A nanobody against an AlpA family phage regulatory protein: substitutions at a basic, partly greasy surface

The target was an AlpA family phage regulatory protein from Burkholderiales, 68 residues long as modelled and possibly one domain of a larger protein. AlpA-type proteins are small DNA-binding regulators, and this one was rich in arginine and lysine. Target sequence: MPANGVFIRRYLRPKVAAKKLGIADSTLWLKIKTDPDFPQPIKIGPNTTVLIEDEIDHYVSTRSREAR

The binder was a nanobody, a single antibody domain that usually meets its target through three loops, CDR1, CDR2 and CDR3. Residues in both chains are numbered sequentially along the sequence shown, not by an antibody scheme. Starting sequence: DVQLVESGGGLVQPGGSLRLSCAASGRTSDDSPMGWFRQAPGKAREFVVAIIGFVKAEDAVSLEGRFTISRDNAKNTVYLQINSLRPEDTAVYYCASSQDEEYITMSSPSDADYWGQGTLVTVSS

Co-folded model of the target and the binder:
């Protein structure tokens, strides 16, 4: 849950998200396309697509034994 | 470098409204996080509201929706509309921007790379 009085997401560029997950960029995009539980990127500006850090961290915490 | 210049502060009555402006110049980007913070005397600088690209970061819980951020990209200017002003809103209001290429956020003073000089808002009885 976000902190009281603050509802701000920390966004990651796709390459940074892949680095945090320890996977190649191509594997990140494959997971986006094929894994229904994988966090979906969002467009926050005309030239800026990102992933939400909290969603990436949650995905890792629920799959640490099975997935990267 | 980015330069930020706030304006619009002043003395207002309780219940009044005020619009602050933050003109940005230098190496700016439409998608860069920008936000407003405030600091009352003797208190820590606190987050008010931010805008990140298309997304407004809301702090509606603590400020009851009285603070609204908007952006005019043609003028490189961000605005803070403050409604229903109360004496506890008295503070210096600062504009801030972030230039972090990897982590895109604005919710803490440590997220900001550039600051304006501040503009004083005083709410009197």
């Amino acid at each position: 849950m976000p902190a009281n009085g603050v509802f701000i997401r920390r966004y990651l560029r796709p390459k940074v998200a892949a680095k945090k997950l320890g996977i190649a960029d191509s594997t990140l995009w494959l997971k986006i396309k094929t894994d229904p539980d994988f966090p979906q990127p969002i467009k926050i500006g005309p030239n800026t697509t990102v992933l939400i850090e909290d969603e990436i961290d949650h995905y890792v915490s629920t799959r640490s034994r099975e997935a990267r | 470098d980015v330069q930020l210049v706030e304006s619009g502060g002043g003395l207002v009555q309780p219940g009044g409204s005020l619009r602050l402006s933050c003109a940005a110049s230098g190496r700016t980007s439409d998608d860069s996080p920008m936000g407003w913070f405030r600091q009352a005397p003797g208190k820590a600088r606190e987050f008010v509201v931010a805008i990140i690209g298309f997304v407004k970061a809301e702090d509606a819980v603590s400020l009851e929706g009285r603070f609204t951020i908007s952006r005019d990209n043609a003028k490189n200017t961000v605005y803070l509309q403050i409604n229903s002003l109360r004496p506890e809103d008295t503070a210096v209001y600062y504009c801030a921007s972030s230039q972090d290429e990897e982590y895109i956020t604005m919710s803490s003073p440590s997220d900001a790379d550039y600051w304006g000089q501040g503009t004083l808002v005083t709410v009197s009885s």

The starting design had an acidic stretch in CDR3 (Glu101 and Glu102, followed by Tyr103 and Ile104) and a mostly greasy CDR2 (Ile52, Gly53, Phe54, Val55). The model did not settle on one placement for it against the target, so no starting contact could be trusted. The binding changes and structures described here are a computational model's predictions; none was observed in an experiment. Each mutant was compared with the baseline, meaning the best design so far.

The first mutant combined I52V and A57F in CDR2 with E102K in CDR3. Together they were predicted to impair binding, and the baseline stayed as it was. The first substitution trimmed a greasy side chain, the second put a large aromatic ring in place of a methyl group, and the third turned a negative charge positive. With no reliable placement before or after, contacts could not explain the result. The charge reversal may have suited a basic target poorly, but that is only an inference.

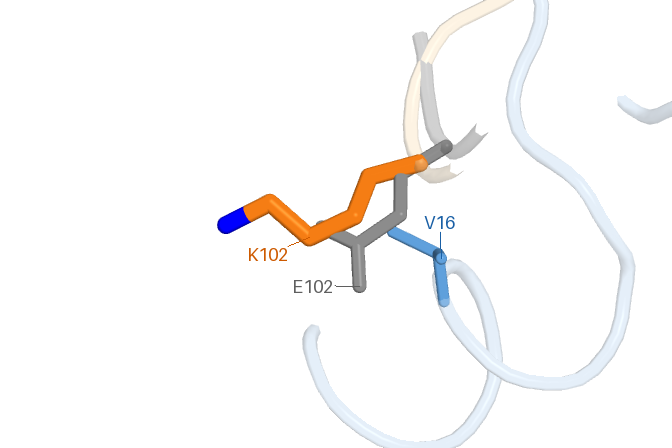
Close-up of E102K, with the old binder side chain in gray, the new one in orange and target residue Val16 in blue. Here and below, any dashes link polar atoms that lie close in one sampled model; some don't hold up in repeat predictions, and the text doesn't count them.

The next mutant carried I52N and G53A in CDR2 and S107K in CDR3. Computed binding went down, and none of the three was kept. Asparagine replaced a greasy side chain with a polar one, alanine added a methyl group to a bare glycine, and lysine brought a positive charge to a small polar position. The placement remained unsettled, so the loss could not be traced to any one of them.

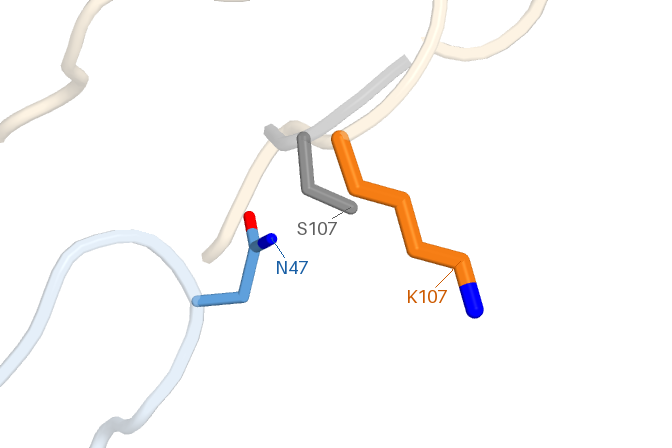
Close-up of S107K, with the old binder laid onto the new pose and target residue Asn47 drawn.

V55L in CDR2 was then tried with Y103W and M106Y in CDR3. The trio was computed to be unfavorable, and the baseline was unchanged. All three kept some greasy character: leucine was slightly larger than valine, tryptophan larger than tyrosine, and tyrosine exchanged a flexible chain for a ring with a hydroxyl. Again there were no dependable contacts from which to draw a reason.

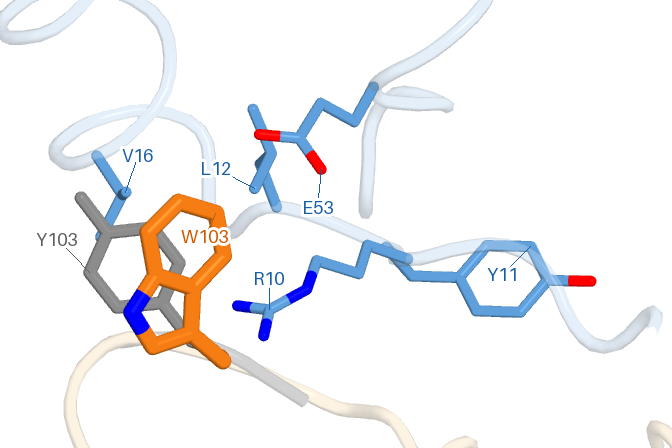
Close-up of Y103W, with target residues Arg10, Tyr11, Leu12, Val16 and Glu53 drawn.

Another mutant joined F54M and A57E in CDR2 to I104V in CDR3. It was predicted to impair binding, and the baseline held. Position 54 lost its aromatic ring, position 57 gained a negative charge, and position 104 became a little smaller. The model still gave no settled placement, so the share of each substitution stayed unknown.

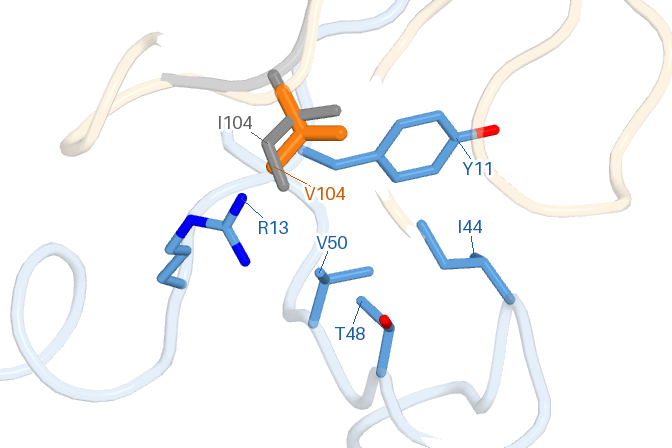
Close-up of I104V, with target residues Tyr11, Arg13, Ile44, Thr48 and Val50 drawn.

A57Q, in CDR2, was made alone. It was predicted to improve binding, and Gln57 entered the baseline. The model now placed the binder with confidence. Gln57 lay against the target's Ile8, and its side chain formed a hydrogen bond to the backbone of Arg9. Alanine has no side-chain group able to make such a bond, which probably accounts for at least part of the computed gain.

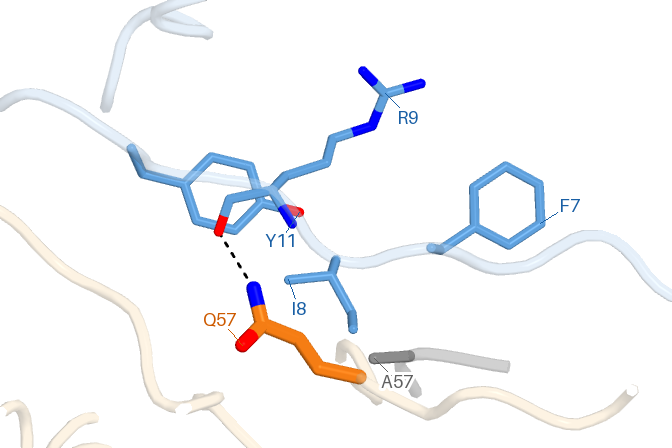
Close-up of A57Q, with target residues Phe7, Ile8, Arg9 and Tyr11 drawn.

With that placement as reference, G53Y and V55F in CDR2 were combined with E102K in CDR3. Computed binding went down steeply, and the three were dropped. In the baseline, Gly53 made only light contact with the target's Ile44 and Gly45, Val55 sat against Tyr11 and Ile44, and Glu102 lay against Val16. In the mutant the whole placement was lost. Two much larger side chains in CDR2 may have been too bulky for this close-fitting stretch, though the effect of the charge reversal could not be separated from theirs.

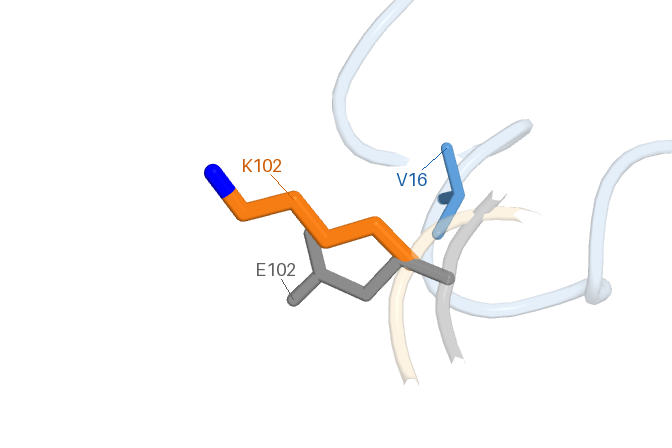
Close-up of E102K in the mutant that also carried G53Y and V55F, with target residue Val16 drawn.

I104F, in CDR3, was tested by itself. Predicted binding was essentially unchanged, and Ile104 was retained in the baseline. Ile104 had touched the target's Tyr11 and Arg13 and shared a backbone-to-backbone hydrogen bond with Tyr11. Phe104 kept all of this and reached Ile44, Thr48 and Val50 as well, while Glu102 gained a backbone-to-backbone bond with Arg13. Against these gains, Asp31 in CDR1 lost its side-chain hydrogen bond to the backbone of Thr48. That loss may have offset the wider greasy contact.

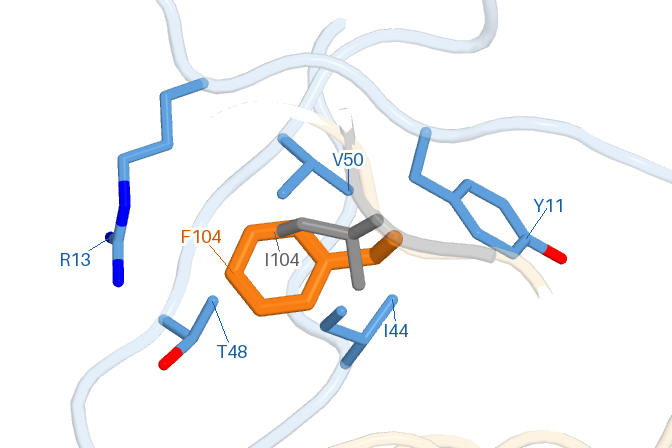
Close-up of I104F, with target residues Tyr11, Arg13, Ile44, Thr48 and Val50 drawn.

F54D and Q57T in CDR2 were then paired with Y103R in CDR3. The combination was computed to be unfavorable, and the baseline did not move. Phe54 had rested on the target's Ile44, Gly45 and Pro46 and joined Ile44 through a backbone-to-backbone hydrogen bond; Gln57 had held Ile8 and Arg9; Tyr103 had covered Arg10 and Leu12. None of these contacts could be relied on in the mutant. A charged aspartate was probably a poor replacement for a ring on a largely greasy patch, but the three effects were not isolated.

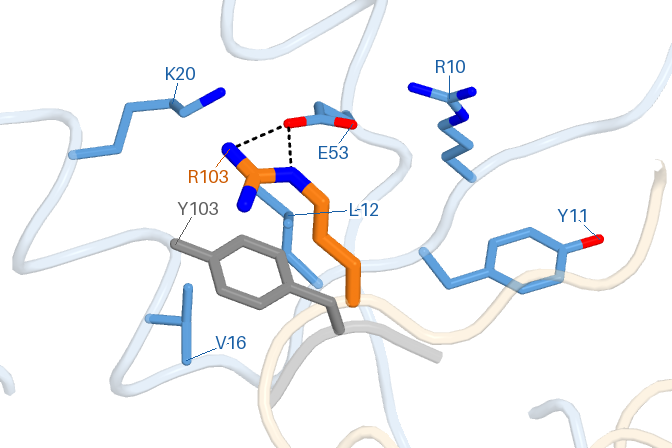
Close-up of Y103R, with target residues Arg10, Tyr11, Leu12, Val16, Lys20 and Glu53 drawn.

E58N in CDR2 was combined with Y103V and I104F in CDR3. Computed binding went up by a large margin, and all three substitutions joined the baseline. Asn58 made the same light contacts with the target's Val6, Phe7 and Ile8 as Glu58 had. Val103 still covered Arg10 and Leu12 with a smaller side chain. Phe104 kept its backbone bond to Tyr11 and spread over Arg13, Ile44, Thr48 and Val50, and Glu102 again gained its backbone bond with Arg13. Because I104F alone had made no clear difference, the gain seemed to depend on at least one of its partners, but the contacts did not show which.

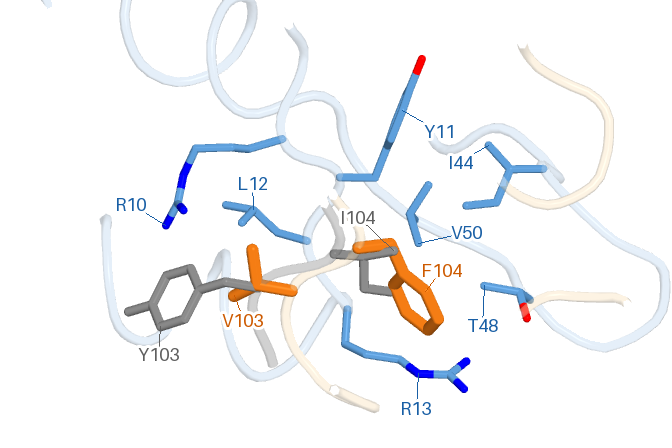
Close-up of I104F and Y103V, with target residues Arg10, Tyr11, Leu12, Arg13, Ile44, Thr48 and Val50 drawn.

On this new baseline, F54D and Q57L in CDR2 were tried with E102D in CDR3. They were predicted to impair binding, and none was kept. Asp54 held the backbone bond to the target's Ile44 but lost contact with Gly45 and Pro46. Leu57 made only slight contact with Arg9 and Tyr11. Asp102, still acidic but one carbon shorter, kept the contacts of Glu102. A likely contributor was the hydrogen bond to the backbone of Arg9, which leucine's side chain cannot make.

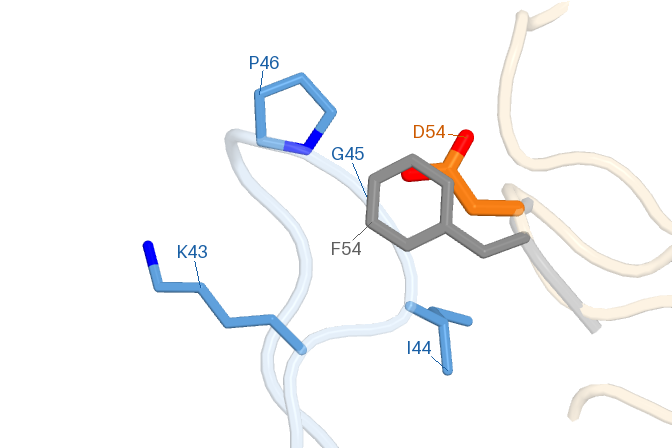
Close-up of F54D, with target residues Lys43, Ile44, Gly45 and Pro46 drawn.

V103R, in CDR3, was made alone. Computed binding went down severely, so Val103 stayed. The arginine still touched the target's Leu12 and formed a salt bridge with the target's Glu53, but its positive charge also came close to Arg10 and Lys20. Glu102 lost its backbone bond with Arg13. Repulsion between like charges probably outweighed the one favorable charge pair.

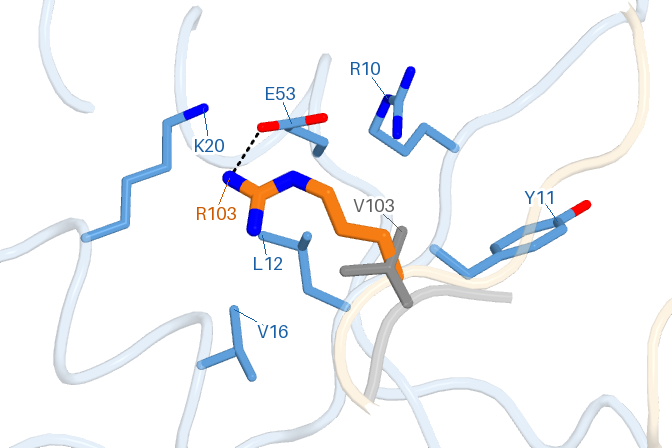
Close-up of V103R, with target residues Arg10, Tyr11, Leu12, Val16, Lys20 and Glu53 drawn.

D31A in CDR1 was joined by F54Y and N58D in CDR2. The three together were predicted to improve binding, and all were carried forward. Asp31 had touched the target's Gly45 and Thr48, with side-chain hydrogen bonds to Thr48 and to the backbone of Asn47. Ala31 gave up those bonds and rested on Ile44 and Thr48. Tyr54 kept every contact of Phe54 and added Lys43, while Asp58 grazed Val6 and Phe7 much as Asn58 had. The wider reach of tyrosine may have helped, but no single substitution could be credited.

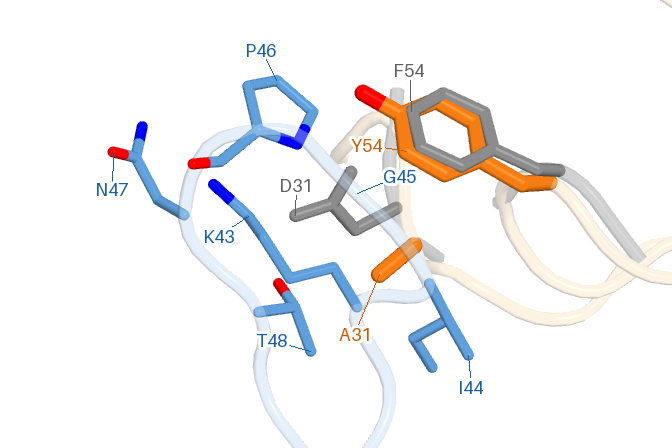
Close-up of F54Y and D31A, with target residues Lys43, Ile44, Gly45, Pro46, Asn47 and Thr48 drawn.

F104Q, in CDR3, was a single substitution. It was computed to be strongly unfavorable, and Phe104 remained. The baseline ring had touched the target's Tyr11, Arg13, Ile44, Thr48 and Val50, and its backbone had bonded to that of Tyr11. With glutamine, the model no longer found a dependable placement. A polar side chain was probably ill suited to a spot bordered by Ile44 and Val50.

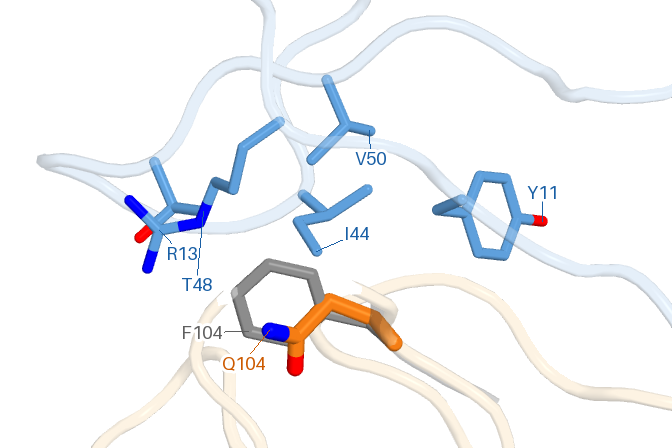
Close-up of F104Q, with target residues Tyr11, Arg13, Ile44, Thr48 and Val50 drawn.

A31Q, in CDR1, also stood alone. Computed binding stayed about level, and Ala31 was kept. Gln31 held the contacts with the target's Ile44 and Thr48, added Gly45 and formed a side-chain hydrogen bond to Thr48. The extra contacts brought no clear predicted benefit, and the model did not show why.

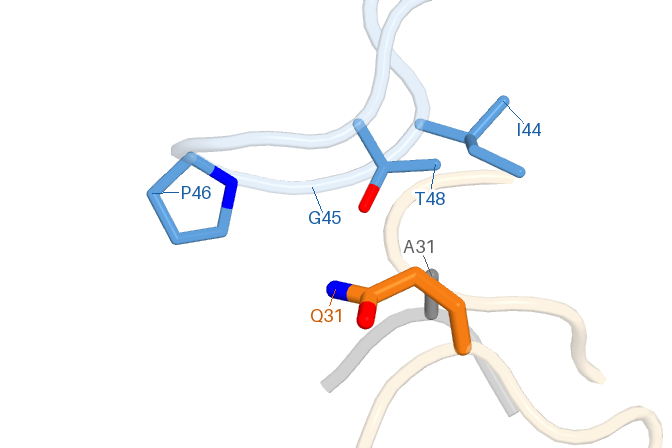
Close-up of A31Q, with target residues Ile44, Gly45, Pro46 and Thr48 drawn.

S29F in CDR1, Y54N in CDR2 and E102D in CDR3 were made together. Computed binding went down, and the baseline was unaltered. Position 29 had no lasting contact with the target before or after. Asn54 kept the backbone bond and its touch on Ile44 but lost Lys43, Gly45 and Pro46. Asp102 again matched the contacts of Glu102, while Val55 lost Tyr11 and Gln57 lost Ile8. The small asparagine probably covered too little of the patch, though the substitutions were not separated.

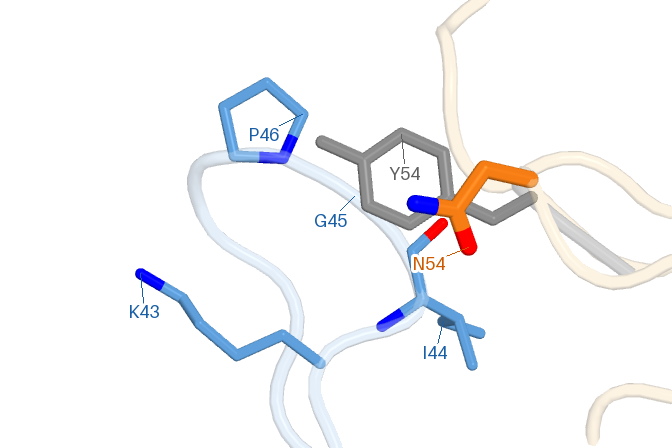
Close-up of Y54N, with target residues Lys43, Ile44, Gly45 and Pro46 drawn.

G53A and D58Y in CDR2 were combined with F104I in CDR3. The mutant was predicted to impair binding greatly, and all three were rejected. Ala53 sat more firmly on the target's Ile44, and Tyr58 made only light contact with Val6 and Ile8. Ile104 kept Tyr11 and Arg13 but lost Ile44, Thr48 and Val50, and contacts of Ala31, Tyr54 and Val55 also fell away. The smaller side chain at 104 may have left the patch less well covered, but its partners could have contributed.

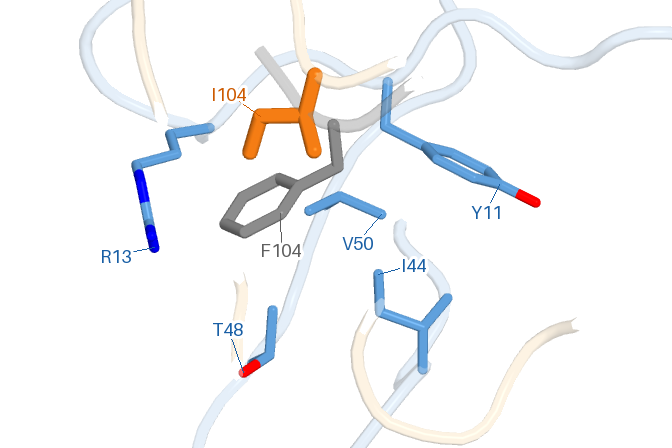
Close-up of F104I, with target residues Tyr11, Arg13, Ile44, Thr48 and Val50 drawn.

F104W placed a larger aromatic ring system at the same CDR3 position, with no other substitution. Computed binding went down by a large margin, and Phe104 stayed. Trp104 kept the backbone bond to the target's Tyr11 and its contacts with Arg13, Ile44, Thr48 and Val50. It lost its side-chain contact with Tyr11, and Tyr54 lost Lys43. These losses looked modest beside the size of the predicted drop; tryptophan may simply have been too large.

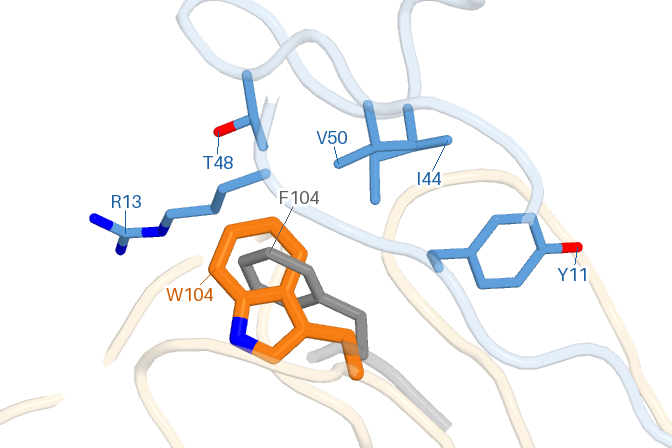
Close-up of F104W, with target residues Tyr11, Arg13, Ile44, Thr48 and Val50 drawn.

The best design overall was therefore the baseline carrying D31A, F54Y, A57Q, E58D, Y103V and I104F relative to the start. Its computed binding was far more favorable than the starting design's, and its predicted placement was confident. Final sequence: DVQLVESGGGLVQPGGSLRLSCAASGRTSDASPMGWFRQAPGKAREFVVAIIGYVKQDDAVSLEGRFTISRDNAKNTVYLQINSLRPEDTAVYYCASSQDEEVFTMSSPSDADYWGQGTLVTVSS

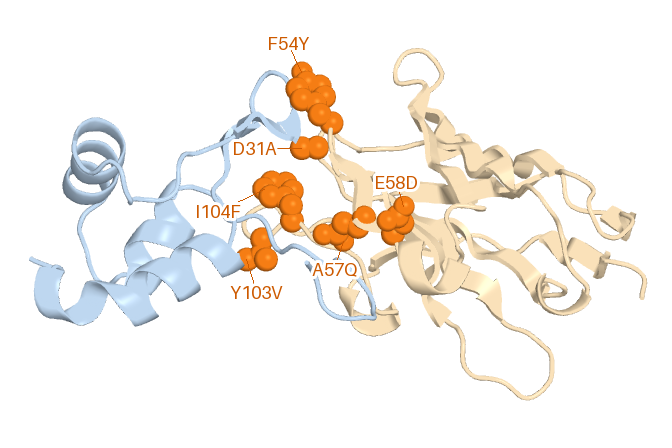
The whole final complex, with the target in pale blue, the binder in pale orange and the side chains that differ from the start shown as orange spheres.

What this target wanted from a binder, so far as the predictions went, was a greasy center with well-placed hydrogen bonds around it. Position 104 carried much of the interface, and in the later baseline the predictions favored phenylalanine: glutamine and tryptophan alone each caused a large predicted loss, as did a group containing isoleucine. The benefit depended on context, since phenylalanine had matched isoleucine earlier. At 103, beside the target's Arg10 and Leu12, the predictions favored a small greasy valine and clearly disfavored arginine.

At 54, a broad aromatic side chain suited the patch formed by Lys43, Ile44, Gly45 and Pro46. Aspartate, asparagine and methionine appeared only in mutants predicted to be worse, always with other substitutions. At 57, glutamine was the one replacement shown on its own to help, through Ile8 and the backbone of Arg9; threonine and leucine there both belonged to weaker predicted combinations.

Glu102 was best left alone: lysine and aspartate each appeared in two unfavorable groups, although aspartate kept the same contacts and was never tested singly. Gly53 and Val55 also had no replacement that fared well, with the same caution about grouped substitutions. Position 31 was more forgiving, with alanine and glutamine about equal. Position 58 touched the target only lightly, and its best residue remained uncertain. Above all, the predictions advised against adding positive charge near Arg10 and Lys20, and against putting polar or poorly fitting side chains where Phe104 met the target.